The target is shikimate kinase from an unclassified Oribacterium.

Target sequence: MDRQHLFLIGFMGVGKSTVARVLCERLGLPLIETDARIEAAQGMTITELFRRSGEACFRDLETALLQDLSREAPAVVSCGGGIVLRPGNVRRMKESGSILLLTASPEHILRRVSGNTTRPILNGNMNLDHIRALMERRMPAYLAAADLRISTDGKPVAEIVSEILSALSPL

Starting binder: SEEHREIAKEILRELYFEMVSGNEDKEIREELFEQIERAVEKGKELAAISIALNLLFSKLSPEEAIKKLIEELEKL

Predicted structure:
């Protein structure tokens, strides 16, 4: 097998971490959360890293993490939302594993972030078109990176994981 | 339940990166970040997201949008 890791990417709110946890149990692989791994290695939060050193430093740490992972045993890797914005990161990910894009509709993302549709602060203040526009800014990078795509809309986690496992089996 | 709050925090962090992309003023980046952290501490994540999205997609220049966002978040 020339690919070892399974990298999960997708827009924030798609449920990457939840899917990743169930998937690693089914595959018998460890789970790596890229943001948590960076925080542990640095001894500080992403928040503090950014305050001290800025975005470029954080992105460099993401790149360094991927270099480290290329020498590690297979894992399910839940990726931060911006990790694929560097083409070099995508290249390293493809060299050490497969990239799985989890997708969701803007409506689904809005529902998940809001917790319910009756919150007063969502009336007139946040709209679906802005969520769609934000997703559209990211989607070209996600689509260019992905080896596989699985929709999460209207599916329980168990169904999503079963679809992932089926998609991995032919190869 | 608590999942939606974590999603909101993740969105705010990504909006922060979108807003400050290419900005070389450390003081402005720090001030915006502090206002976002304050909003999160007050449980105002969704309000902060709404304001940031409106400004991100406004016709203001990126620098004007950041300064306006800081100003609006201070009011929360």
């Amino acid at each position: 097998m020339d690919r070892q890791h399974l990298f999960l990417i997708g827009f924030m709110g798609v449920g990457k971490s939840t899917v990743a946890r169930v998937l690693c149990e089914r595959l018998g692989l460890p789970l790596i959360e890229t943001d948590a791994r960076i925080e542990a290695a640095q001894g500080m939060t992403i928040t503090e890293l950014f305050r001290r050193s800025g975005e470029a430093c954080f992105r460099d740490l993401e790149t360094a993490l991927l270099q480290d992972l290329s020498r590690e045993a297979p894992a399910v890797v839940s990726c931060g939302g911006g990790i694929v914005l560097r083409p070099g990161n995508v290249r390293r990910m493809k060299e050490s594993g497969s990239i799985l894009l989890l997708t969701a509709s803007p409506e689904h993302i809005l529902r998940r972030v809001s917790g319910n549709t009756t919150r007063p602060i969502l009336n007139g203040n946040m709209n679906l078109d802005h969520i769609r526009a934000l997703m559209e800014r990211r989607m070209p990078a996600y689509l260019a990176a992905a080896d596989l795509r699985i929709s999460t809309d209207g599916k329980p986690v168990a169904e999503i994981v079963s679809e992932i496992l089926s998609a991995l089996s032919p190869l | 339940s608590e999942e939606h709050r974590e999603i909101a925090k993740e969105i705010l962090r990504e909006l922060y990166f979108e807003m400050v992309s290419g900005n070389e003023d450390k003081e402005i980046r720090e001030e915006l970040f502090e206002q976002i952290e304050r909003a999160v501490e007050k449980g105002k994540e969704l309000a902060a997201i709404s304001i940031a999205l409106n400004l991100l997609f406004s016709k203001l220049s990126p620098e004007e949008a950041i300064k306006k966002l800081i100003e609006e978040l201070e009011k929360l």

All structures and binding effects described here are computed, not measured.

The first mutant carries the binder substitutions F17M and E18R and is expected to hurt binding, so the starting design remains the reference. On helix 1, M17 keeps contact with target F50 but exchanges E55 and R59 for I46. R18 loses the salt bridges to target R137 and R138, probably because it brings positive charge toward two arginines.

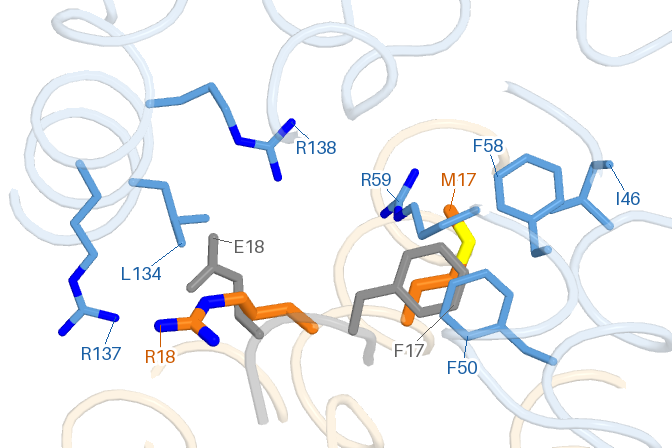
F17M and E18R, with old side chains in gray, new ones in orange, and target residues including F50, R137 and R138 in blue. Throughout, dashed lines are the polar contacts of just the one model drawn; the text counts only contacts that most of the models share.

Combining H4Y, F33E and F57I is strongly disfavored by the calculation. In the reference, H4 meets target V113 and G115, F33 meets T47 and R51, and F57 covers H130, A133, L134 and R137. With all three binder helices altered, the mutant cannot be placed reliably, leaving the cause unresolved.

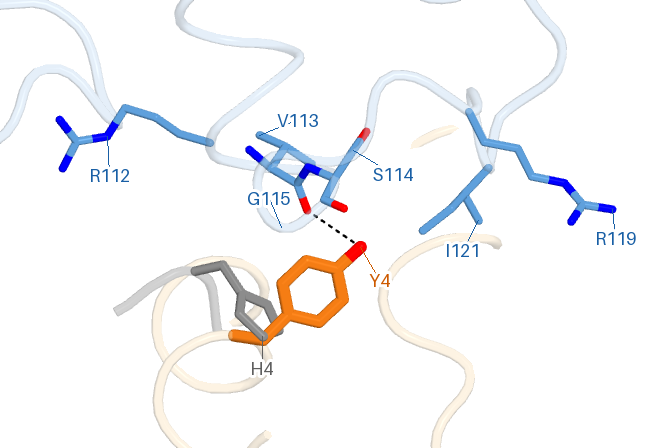
H4Y beside target R112, V113 and G115.

H4Y with K26Q and S50Y is expected to hurt. Y4 loses target V113, while position 26 stays peripheral. On helix 3, S50 hydrogen-bonds to the target backbone at N125 and M126; tyrosine only grazes this stretch, perhaps being too long to reproduce that geometry.

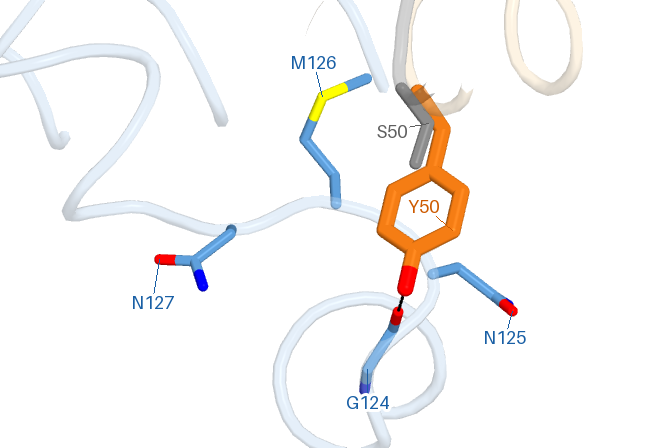
S50Y near target N125, M126 and N127.

I11F, F33H and E34D together are strongly favored, and this mutant becomes the reference. Binder F11 retains target M12 and V113 and also reaches target F11 and I109, suggesting that the ring fills this hydrophobic patch better. On helix 2, H33 preserves contact with target T47 and R51, and D34 gains a salt bridge to R51. The individual contributions are not separated.

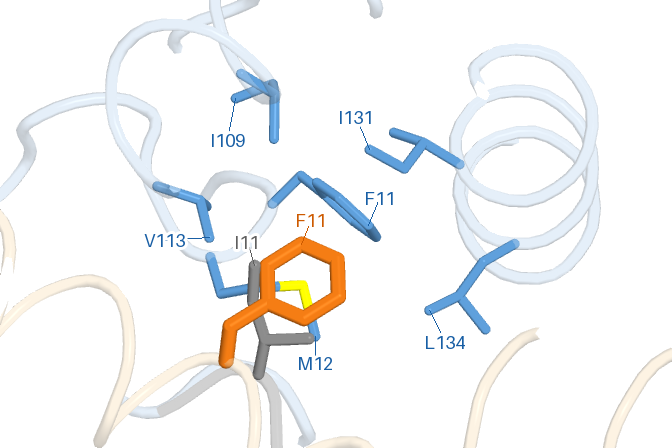
I11F among target F11, M12, I109 and V113.

I7F, F17P and E30S are expected to hurt considerably. F7 and S30 keep their predecessors' partners, but P17 loses target I46 and T47, and binder E14 loses its salt bridge to target R138. Proline lacks a backbone amide hydrogen and plausibly distorts helix 1.

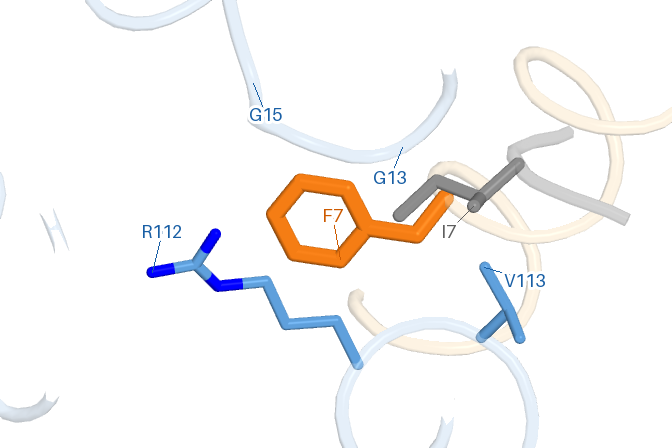
I7F beside target G13, R112 and V113.

The mutant with L15F, S21D and E30I is disfavored. F15 makes fuller contact with target L134, but I30 largely withdraws from target R51. In the binder's loop, D21 loses serine's hydrogen bond to target E55, possibly because the two acids repel.

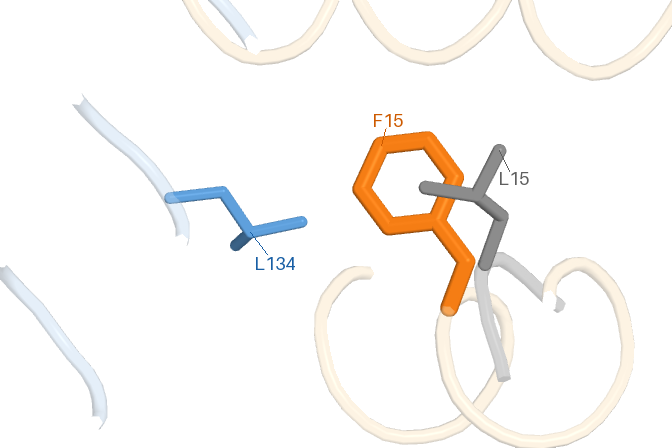
L15F next to target L134.

Together, I7F, F17L and S21A are expected to help, and all three are carried forward. In this combination, F7 adds target M12 and G13 to its contacts with R112 and V113, a broader footprint that may contribute to the gain. L17 preserves packing against target I46, T47 and F50, so a ring seems unnecessary there. A21 gives up the hydrogen bond to target E55.

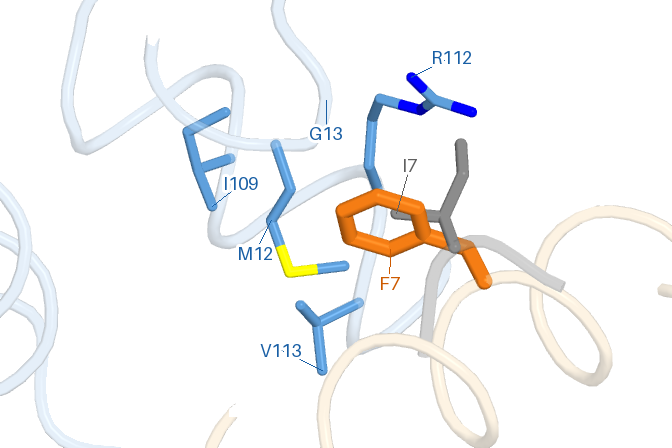
I7F with target M12, G13, R112 and V113.

F11D, S50V and N54H are heavily disfavored, and no dependable bound arrangement emerges. Aspartate would put a charge where the binder's ring meets target F11, M12, V113 and L134, which is probably costly. The other substitutions may contribute by disturbing hydrogen bonds to target N125 and H130.

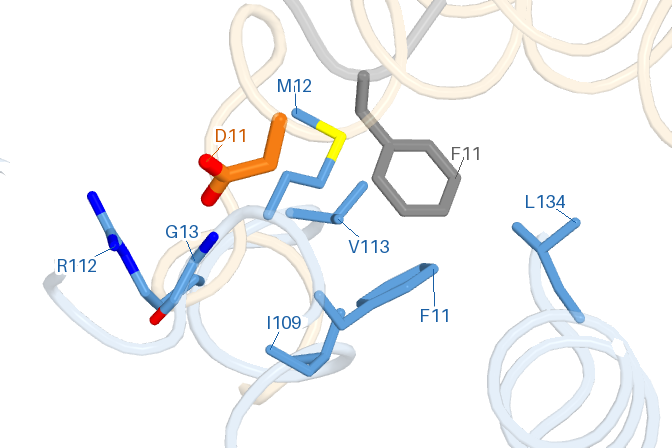
F11D overlaid on the reference pose, among target F11, M12, V113 and L134.

Introducing E18S, E30R and N54F is expected to hurt greatly. S18 replaces salt bridges to target R137 and R138 with a hydrogen bond to R138, again suggesting that negative charge matters here. F54 touches target H130 without asparagine's hydrogen bond, and R30 lies against the like-charged target R51. Binder F7 also loses target M12, G13 and V113.

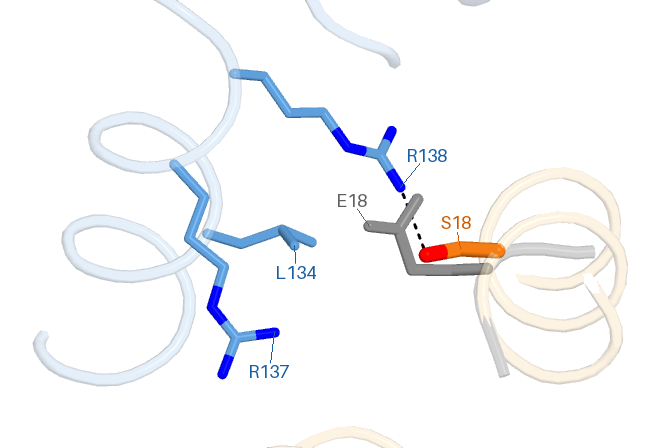
E18S near target L134, R137 and R138.

A mutant bearing F7R, E30D and L46D is strongly disfavored. R7 loses target M12, G13 and V113, keeping only R112, while D46 on helix 3 leaves target V113. Both substitutions put charge beside a largely nonpolar surface, which likely outweighs the new salt bridge between D30 and target R51.

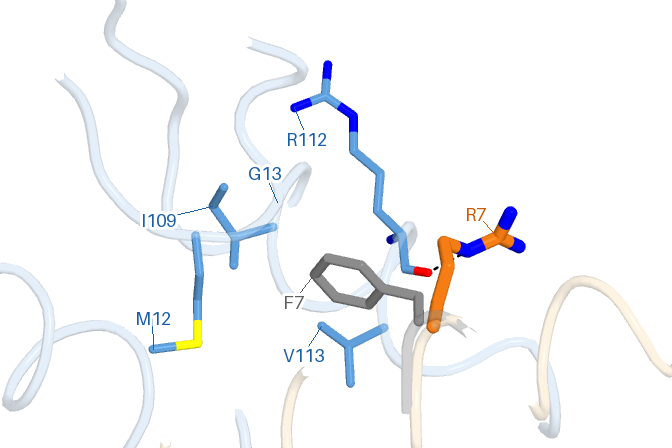
F7R beside target M12, G13, R112 and V113.

The pair E30S and A48G is favored by the calculation and gives the new reference. Serine contacts target R51, as glutamate does, and position 48 on helix 3 has no persistent target partner before or after. The contacts do not explain the gain.

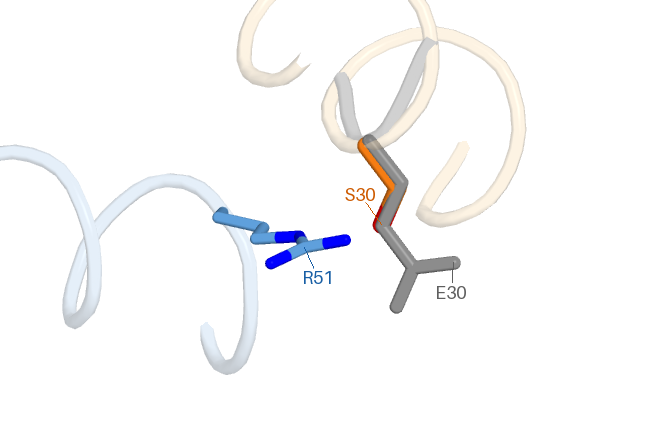
E30S next to target R51.

E3D, S30N and L53I are expected to hurt. Position 3 stays off the interface, N30 adds a hydrogen bond to target R51, and I53 on helix 3 reaches target M126 as well as H130. Losses elsewhere may outweigh these additions: binder E14 no longer pairs with target R138, and binder E18 and N54 lose packing against target R137 and H130, respectively.

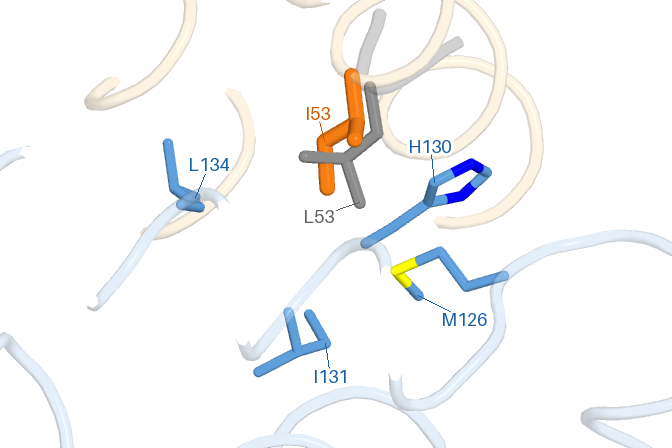
L53I near target M126, H130 and L134.

F7I, A21S and H33F, which restore three starting residues, are disfavored. S21 recovers its hydrogen bond to target E55 and F33 adds target E48, but I7 no longer reaches target M12, G13 or I109. Binder E14 also loses its salt bridge to target R138 and lies near the like-charged target D35. The smaller footprint at position 7 is a plausible contributor.

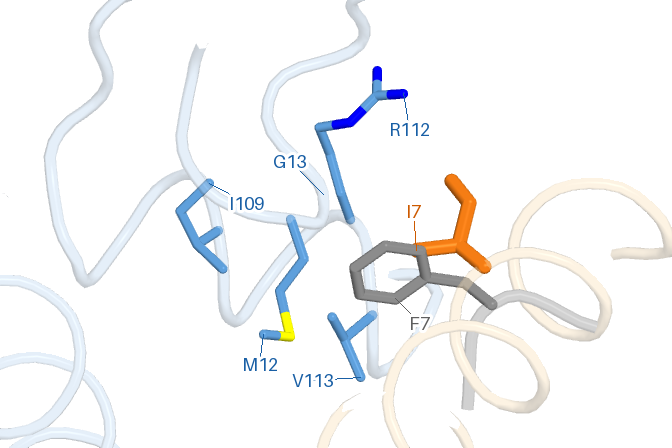
F7I among target M12, G13, I109, R112 and V113.

Pairing F7I with F57K is expected to hurt. I7 keeps only target V113. K57 retains target H130 but loses A133, L134 and R137, consistent with a flexible, positive side chain covering this helix less well than a ring. Binder E14 again loses target R138, and the cost cannot be assigned to either substitution alone.

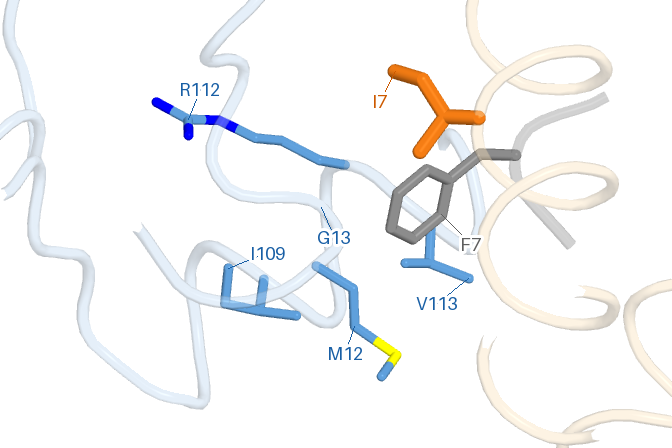
F7I with target M12, I109 and V113.

The combination of R13P, A21V and H33Y is strongly disfavored by the calculation. V21 rests against target E55 and Y33 adds a hydrogen bond to target E48, but P13 nearly loses target T47. Along helix 1, F7 loses target M12, E14 its salt bridge to target R138, and E18 its packing against target R137. As with F17P, the pattern suggests that proline disturbs this helix.

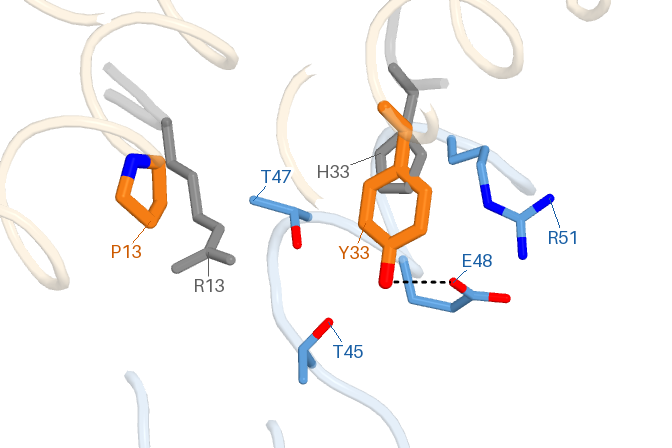
H33Y and R13P near target T47, E48 and R51.

The best design is the reference reached with E30S and A48G, which also carries I7F, I11F, F17L, S21A, F33H and E34D. It is strongly favored over the starting binder, and its interface is predicted with confidence.

Final binder: SEEHREFAKEFLRELYLEMVAGNEDKEIRSELHDQIERAVEKGKELAGISIALNLLFSKLSPEEAIKKLIEELEKL

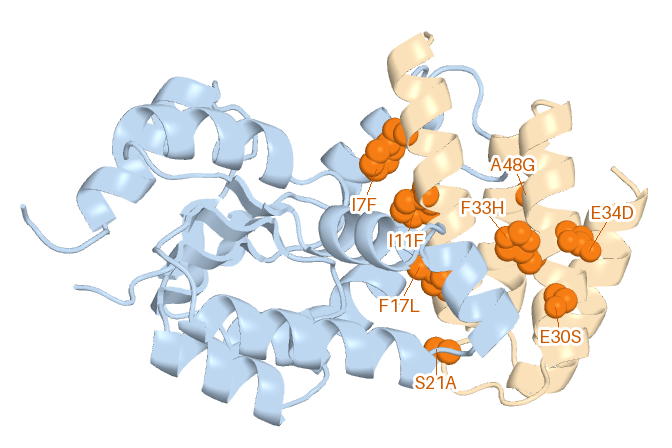
The final complex, with the target in pale blue, the binder in pale orange, and side chains that differ from the start as orange spheres.

For this target, the predictions favor a binder whose first helix carries much of the interface. Phenylalanines at positions 7 and 11 cover the nonpolar patch around target M12 and V113, leucine at 17 meets target I46, T47 and F50, and glutamates at 14 and 18 engage the target R137 and R138 pair. On helix 2, serine at 30 and histidine at 33 are accommodated against target R51. On helix 3, the favored design keeps a nonpolar L46 near target V113, a small S50, a hydrogen-bonding N54 at target H130, and an aromatic F57 across target H130 to R137.

Because substitutions are made in groups, these preferences are inferred. The predictions argue against proline in helix 1, charge at the nonpolar positions 7, 11, 46 and 57, and removal of the acid at 18. Extra hydrogen bonds around target E48, R51 and E55 do not appear to make up for contacts lost along helix 1.